Design review of a minibinder against a Capnocytophaga virulence factor

The target is a virulence factor from Capnocytophaga, or possibly one domain of it: MYAILFDIEPSVAEQNCGVPYNQVSDKITELLQGYDFVQEQEGVYFSKTASKQETINAIEALSQKDWFLLSVKKVQTFKIENWNDFTPQIDKKMQEVVFQISR

The starting design is a minibinder of 93 residues: SQEPAAAIILLLYRAKVFVRKYEREGKITKKEKDIAIDHFNKMQDVAVENFDDPKKIQKELAKIFKELKKQPLSKLGKKFVDELSKLFKDILN

Co-folded model of the target and the binder:
């Protein structure tokens, strides 16, 4: 399957899009759903069905949005044969770190 | 069968979400967030450029983590970077 990943500063995206970041995120999600990409996490989308060319087409469609182009810091794509979700591990570590510091 | 470079790249995107959240919440400064983001972007480039070479990724990421740990990071930032470094070593081994 293919992944699309991008790095957006939420405050910059709000300024450039003129709406709260959750609505910016919704606009991206809706656009990428039209290309068979499903949100895995903030800034990360997967498709089990898209080809390499269809993935490039999805990125190009995002880049046609001025608010996206002006806001994005990095865009990456790659093919994934196997996915292990390490999100729970990093989230758990960050909760522990915040707890330790706030004591 | 796990693709270590892909896991590293995806976790770096997650790490950037966290440091942006912490800056937004006032837990770290904008300067600290920008320093972290800059170093995480360098790590992403290494992982993409060396996608099929986990040993080279591990060696080059260790250098970038050393540079990041020398930066004027808060207590929260130092601990986050340390835990991220440990997780990446586990993935790349």
């Amino acid at each position: 399957m293919y992944a699309i990943l991008f790095d957006i500063e939420p405050s910059v995206a709000e300024q450039n899009c003129g709406v709260p970041y959750n609505q910016v995120s919704d606009k991206i999600t809706e656009l990428l759903q039209g290309y068979d990409f499903v949100q895995e996490q903030e800034g990360v989308y997967f498709s089990k069905t898209a080809s390499k060319q269809e993935t490039i087409n999805a990125i190009e469609a995002l880049s046609q949005k001025d608010w996206f182009l002006l806001s994005v810091k990095k865009v990456q794509t790659f093919k994934i044969e196997n996915w292990n979700d390490f999100t729970p591990q990093i989230d758990k570590k960050m909760q522990e770190v915040v707890f330790q510091i706030s004591r | 069968s796990q693709e270590p470079a892909a896991a590293i790249i995806l976790l770096l995107y997650r790490a950037k979400v966290f440091v942006r959240k912490y800056e937004r919440e006032g837990k770290i400064t904008k300067k600290e967030k920008d320093i972290a983001i800059d170093h995480f972007n360098k790590m992403q480039d290494v992982a993409v450029e060396n996608f099929d070479d986990p040993k080279k990724i591990q060696k080059e990421l260790a250098k970038i983590f050393k540079e990041l740990k020398k930066q004027p990071l808060s207590k929260l930032g130092k601990k986050f970077v340390d835990e991220l470094s440990k997780l990446f070593k586990d993935i790349l081994n």

All structures and binding effects described here come from computation, not measurement.

The first candidate, bearing Ile91Leu, is predicted to engage the target about as tightly as the starting design does. Ile91, in the binder's fourth helix, has no steady contact with the target, whereas leucine reaches target Phe86. The added contact brings no evident benefit, and isoleucine stays.

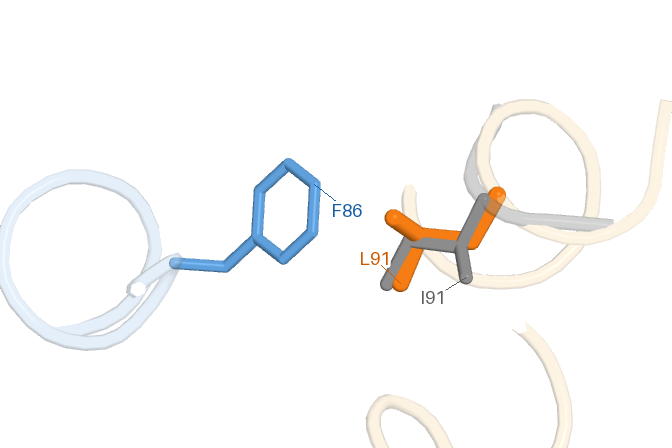
Ile91Leu beside target Phe86, with the old side chain in gray, the new one in orange and target residues in blue. Throughout, dashed lines are the polar contacts of just the one model drawn; a bond that most other predictions lack is treated as absent in the text.

The Leu87Ile variant is expected to bind about as well as the starting design. Also in the fourth helix, Leu87 only grazes target Ile90, while isoleucine rests against it. Exchanging such similar hydrophobic side chains seems to matter little, and the mutation is dropped.

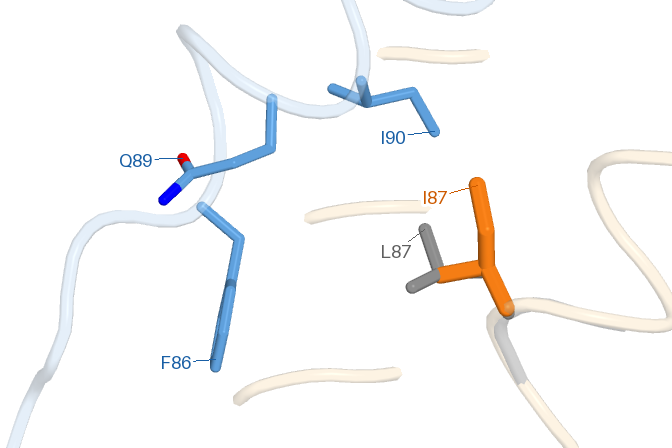
Leu87Ile with target Phe86, Gln89 and Ile90.

Our calculations indicate that Phe80Trp with Leu87Met is roughly neutral toward complex formation. In the fourth helix, tryptophan keeps the phenylalanine's contact with target Met94 and adds Val97, while methionine lies against target Ile90, Lys93 and Met94. The broader packing does not translate into a gain, so neither mutation is kept.

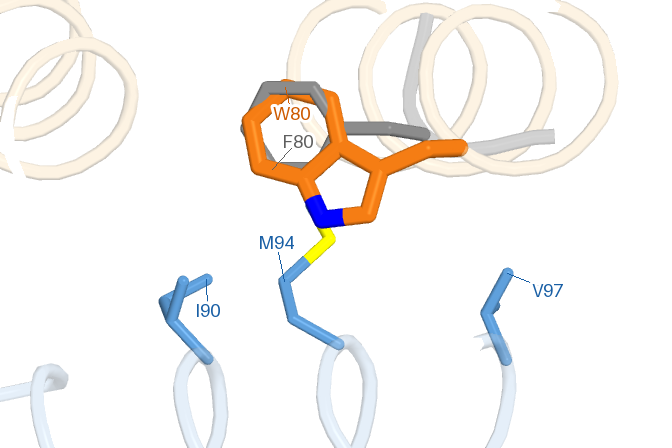
Phe80Trp with target Ile90, Met94 and Val97.

The prediction is that Ala7Met strengthens binding greatly. Ala7, in the binder's first helix, touches only target Phe86, but methionine extends to Ile90 and Lys93 as well. Its long, flexible side chain probably fills hydrophobic space that alanine leaves empty. The binder also shifts on the target, gaining a hydrogen bond from its Gln2 to the backbone of target Glu81 and losing one from its Tyr13 to target Gln76, so the benefit may not be purely local. Met7 is carried forward.

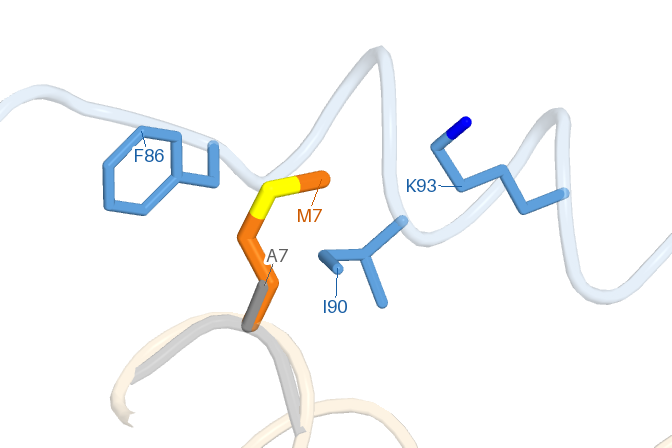
Ala7Met with target Phe86, Ile90 and Lys93, the old binder laid onto the new pose.

The binder bearing Gln44Ile is predicted to engage the target more tightly than the best design so far. In the second helix, Gln44 hydrogen-bonds to target Gln76, whereas isoleucine merely brushes target Leu5 and Gln76. Elsewhere, binder Val17 meets target Glu42, and binder Asn41 gains a backbone hydrogen bond to target Lys74. The isoleucine's own light contacts hardly explain the gain, though it may help its neighbors settle. Ile44 is kept.

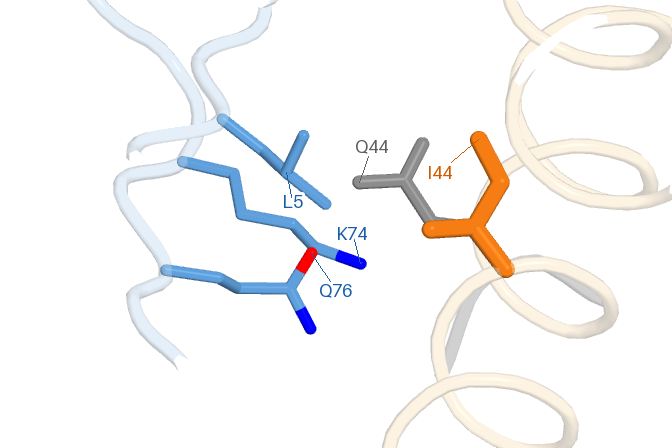
Gln44Ile with target Leu5, Lys74 and Gln76.

The variant with Gln2Asn and Arg14Gln, both in the first helix, is expected to bind less tightly than the best design so far. The shorter Asn2 loses the hydrogen bonds to the backbone of target Glu81 and Asn82. Gln14 still bonds to target Gln41, but it trades the salt bridge with target Asp91 for a hydrogen bond and no longer touches Ile90. Either mutation could be responsible, and both are set aside.

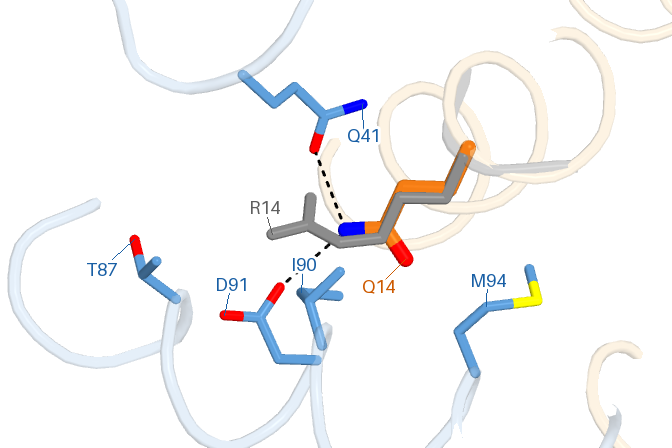
Arg14Gln with target Gln41, Ile90, Asp91 and Met94.

Our calculations indicate that Tyr13Trp with Asn41Asp strongly disfavors complex formation. Tryptophan, in the first helix, keeps the tyrosine's contacts with target Leu5, Phe6, Gly43 and Val44 and adds Asp7. In the second helix, Asp41 gives up hydrogen bonds to target Asp7 and Lys74 and puts a negative charge beside Asp7. Repulsion is a plausible cause, although the bulkier ring may contribute. Neither mutation is kept.

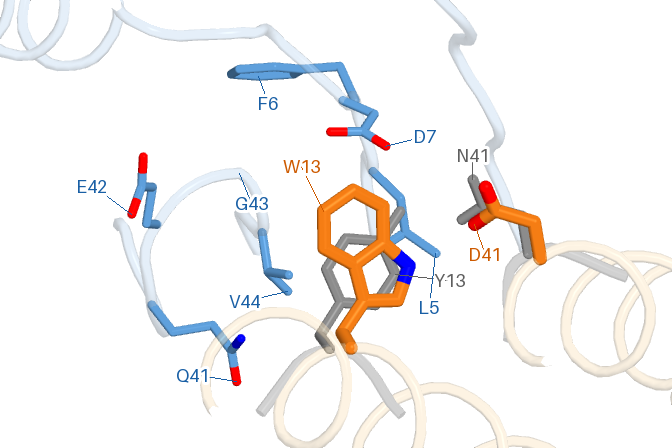
Tyr13Trp and Asn41Asp with target Leu5, Phe6, Asp7, Gly43 and Val44.

The prediction is that Ile44Asn with Phe51Tyr weakens binding greatly. Asn44 loses the light touch on target Leu5. In a binder loop, Phe51 lies against target Phe78 and Ile80, while tyrosine retains only Phe78. Both mutations add polarity near hydrophobic target residues, which may be costly, but these modest contact changes do not explain so large a drop. The pair is discarded.

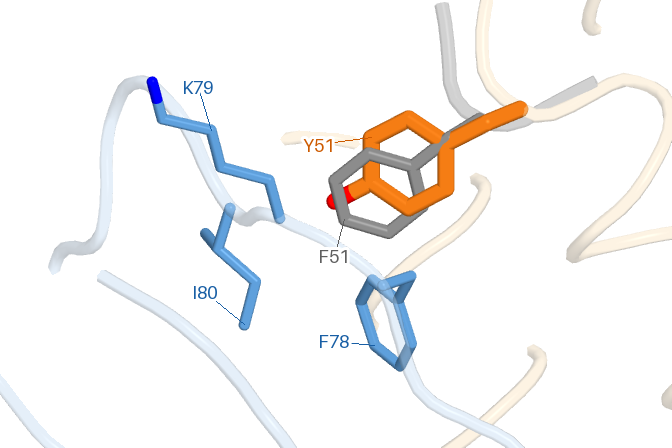
Phe51Tyr with target Phe78, Lys79 and Ile80.

The binder bearing Arg14Gln alone is predicted to engage the target less tightly than the best design so far. Again the salt bridge to target Asp91 becomes a hydrogen bond, and the contact with target Ile90 disappears. This mutation therefore carries a cost without Gln2Asn, suggesting that the site needs arginine's charge, its reach or both. Arg14 stays.

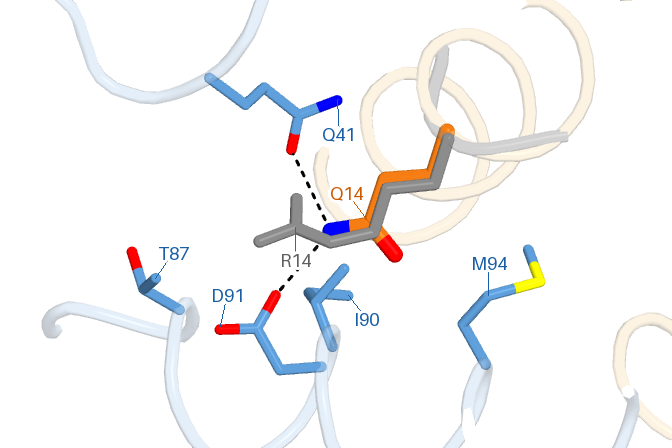
Arg14Gln among target Gln41, Thr87, Ile90, Asp91 and Met94.

The Glu83Ala variant is expected to bind about as well as the best design so far. Glu83, in the fourth helix, rests on target Val97 and Gln100, and alanine keeps only Val97. The acidic group seems to add little on balance, and the mutation is not adopted.

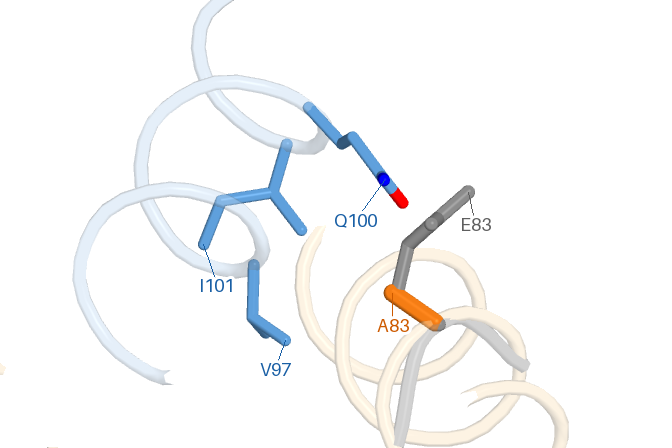
Glu83Ala with target Val97, Gln100 and Ile101.

Our calculations indicate that Ile9Trp with Phe51Glu disfavors complex formation. In the first helix, Ile9 touches target Leu5 and Phe78, and tryptophan spreads further onto Val44, Phe46 and Ile80. Binder Glu51, however, loses the loop's hold on target Phe78 and Ile80. A charged residue probably suits that hydrophobic patch poorly, though crowding by tryptophan cannot be excluded. Both are dropped.

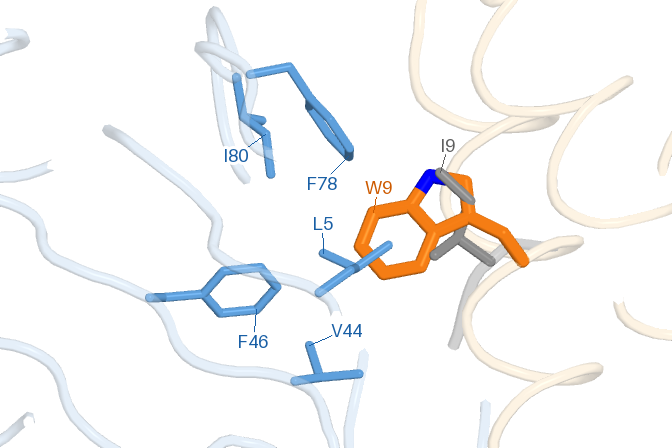
Ile9Trp with target Leu5, Val44, Phe46, Phe78 and Ile80.

The prediction is that Tyr22Ser with Phe80Tyr leaves binding essentially unchanged. Serine removes a first-helix contact with target Ile101, while binder Tyr80 covers target Met94, Val97 and Ile101 as phenylalanine does. Unless the effects cancel, the ring at position 22 is dispensable and a hydroxyl at 80 is tolerated. Neither is carried forward.

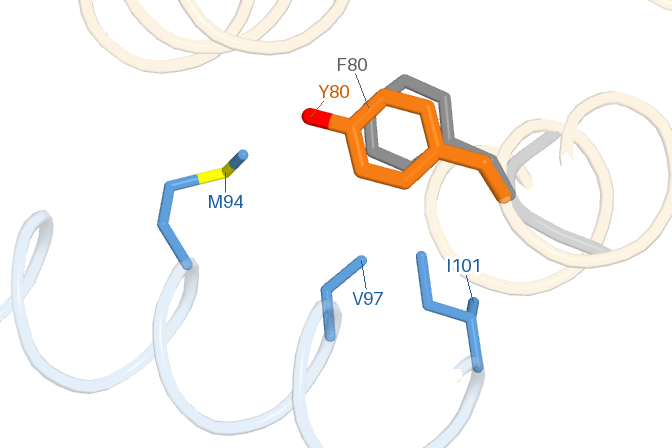
Phe80Tyr with target Met94, Val97 and Ile101.

The binder bearing Lys79Tyr is predicted to engage the target less tightly than the best design so far. Lys79, in the fourth helix, lies along target Ile101 and hydrogen-bonds to the backbone of target Arg103. Tyrosine touches target Gln100 and Ile101 but lacks that bond, which the extra packing apparently cannot replace. Lysine stays.

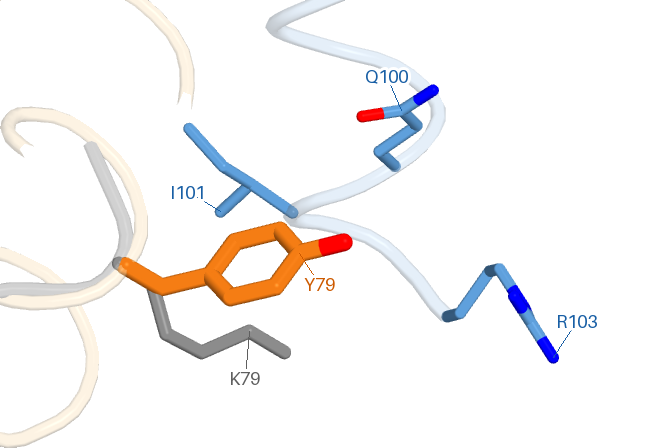
Lys79Tyr with target Gln100, Ile101 and Arg103.

The variant with Tyr13Ala and Leu87Asp is expected to bind about as well as the best design so far. Alanine gives up the ring's packing against target Leu5, Phe6, Gly43 and Val44 and only skims target Gln41 and Val44. Binder Asp87 touches target Lys93, as leucine does. The contacts do not explain why losing so much packing costs so little; the ring may be less important than it looks, or an acid near the lysine may compensate. Neither mutation is kept.

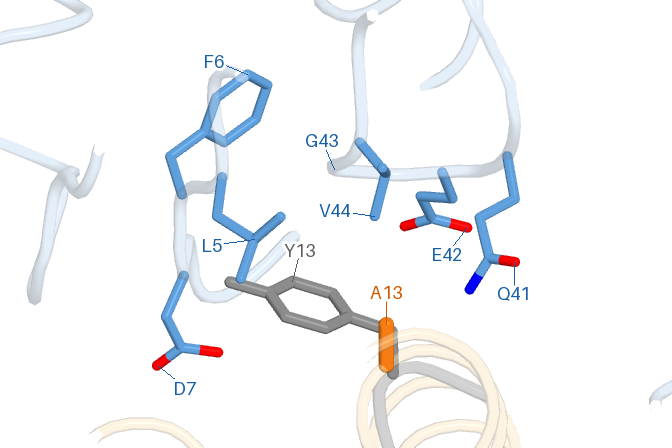
Tyr13Ala with target Leu5, Phe6, Gln41, Gly43 and Val44.

Our calculations indicate that Phe51Leu with Glu83Gln favors complex formation. Binder Leu51 keeps a hydrophobic contact with target Phe78 but releases Ile80, which binder Gln2 now touches. Binder Gln83 sheds a negative charge and adds target Ile101 to its contacts with Val97 and Gln100. Either a better-fitting loop or a neutral side chain against this largely hydrophobic stretch of target helix could account for the gain. Both mutations are carried forward.

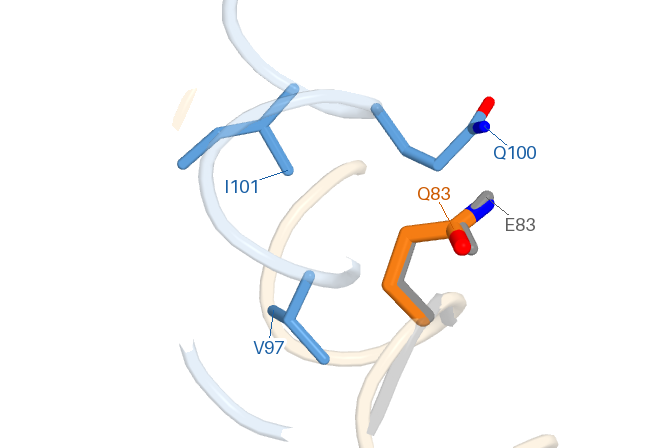
Glu83Gln with target Val97, Gln100 and Ile101.

The prediction is that Ala6Ile with Asn41Arg strengthens binding. In the first helix, Ala6 touches target Phe86, whereas isoleucine nestles against target Phe78, Ile80 and Trp83. Binder Arg41 replaces the asparagine's hydrogen bonds with salt bridges to target Asp7 and Glu9, although it sits near the positive target Lys73 and binder Arg20 loses its own bridge to Asp7. Fuller hydrophobic packing and better charge pairing are both plausible reasons, and the two mutations are kept together.

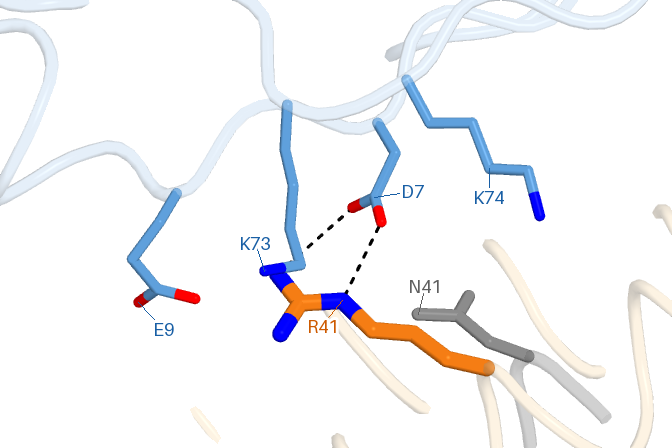
Asn41Arg with target Asp7, Glu9, Lys73 and Lys74.

The binder bearing Tyr13Ala and Arg20Asn is predicted to engage the target less tightly than the best design so far. Alanine again strips away the ring's packing. Asn20, in the first helix, still touches target Pro10 but loses the salt bridge to target Glu9. Since Tyr13Ala is tolerated alongside Leu87Asp, suspicion falls on the lost bridge, but the partner mutation and the surrounding design both differ. Neither mutation is adopted.

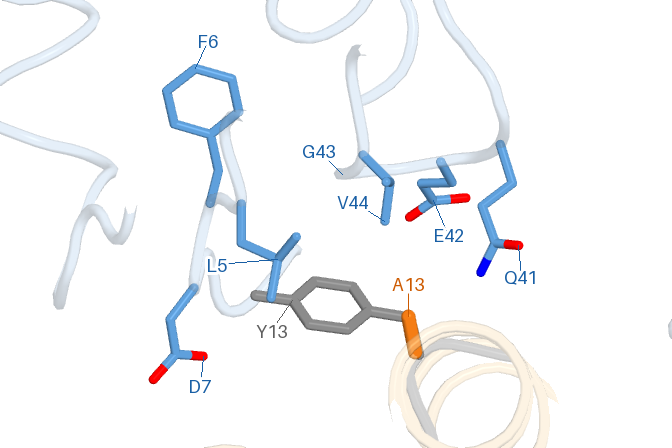
Tyr13Ala among target Leu5, Phe6, Asp7, Gln41 and Val44.

The best design overall carries Ala6Ile, Ala7Met, Asn41Arg, Gln44Ile, Phe51Leu and Glu83Gln. It is predicted to bind far better than the starting design, with a confidently modelled interface. Its sequence is: SQEPAIMIILLLYRAKVFVRKYEREGKITKKEKDIAIDHFRKMIDVAVENLDDPKKIQKELAKIFKELKKQPLSKLGKKFVDQLSKLFKDILN

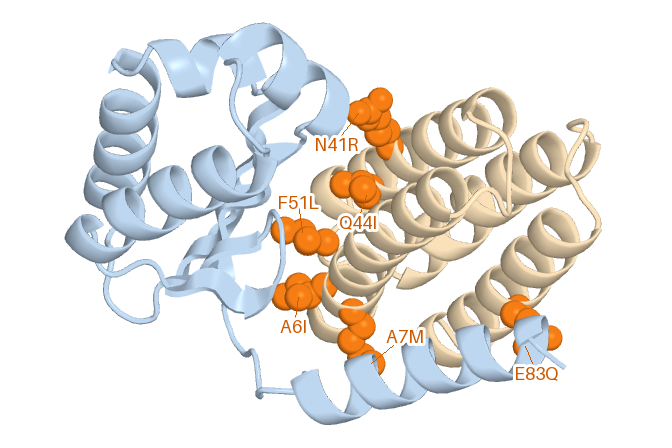
The whole final complex, with the target in pale blue, the binder in pale orange and side chains that differ from the start as orange spheres.

The predictions favor a binder whose first helix fills the hydrophobic surface around target Phe78, Ile80, Trp83 and Ile90. Methionine at binder position 7 has the clearest support, with Leu10 packing alongside it, and isoleucine at 44 in the second helix also helps by itself. Binder Ile6, Leu51 and the neutral Gln83 are favored, but only as members of pairs. Extra bulk at binder positions 80 and 87 brings no predicted gain, nor does leucine at 91.

Around this core, the predictions favor long, positive side chains: binder Arg14 against target Asp91, binder Lys79 reaching the backbone of target Arg103 and, on the evidence of paired mutations, binder Arg41 and Arg20 at the acidic patch of target Asp7 and Glu9. They argue against glutamine at binder position 14 and tyrosine at 79. Less certainly, they also argue against an acid at 41, the loss of charge at 20 and more polar side chains at 44 and 51. Large aromatic replacements often add contacts, but no candidate containing one improves predicted binding.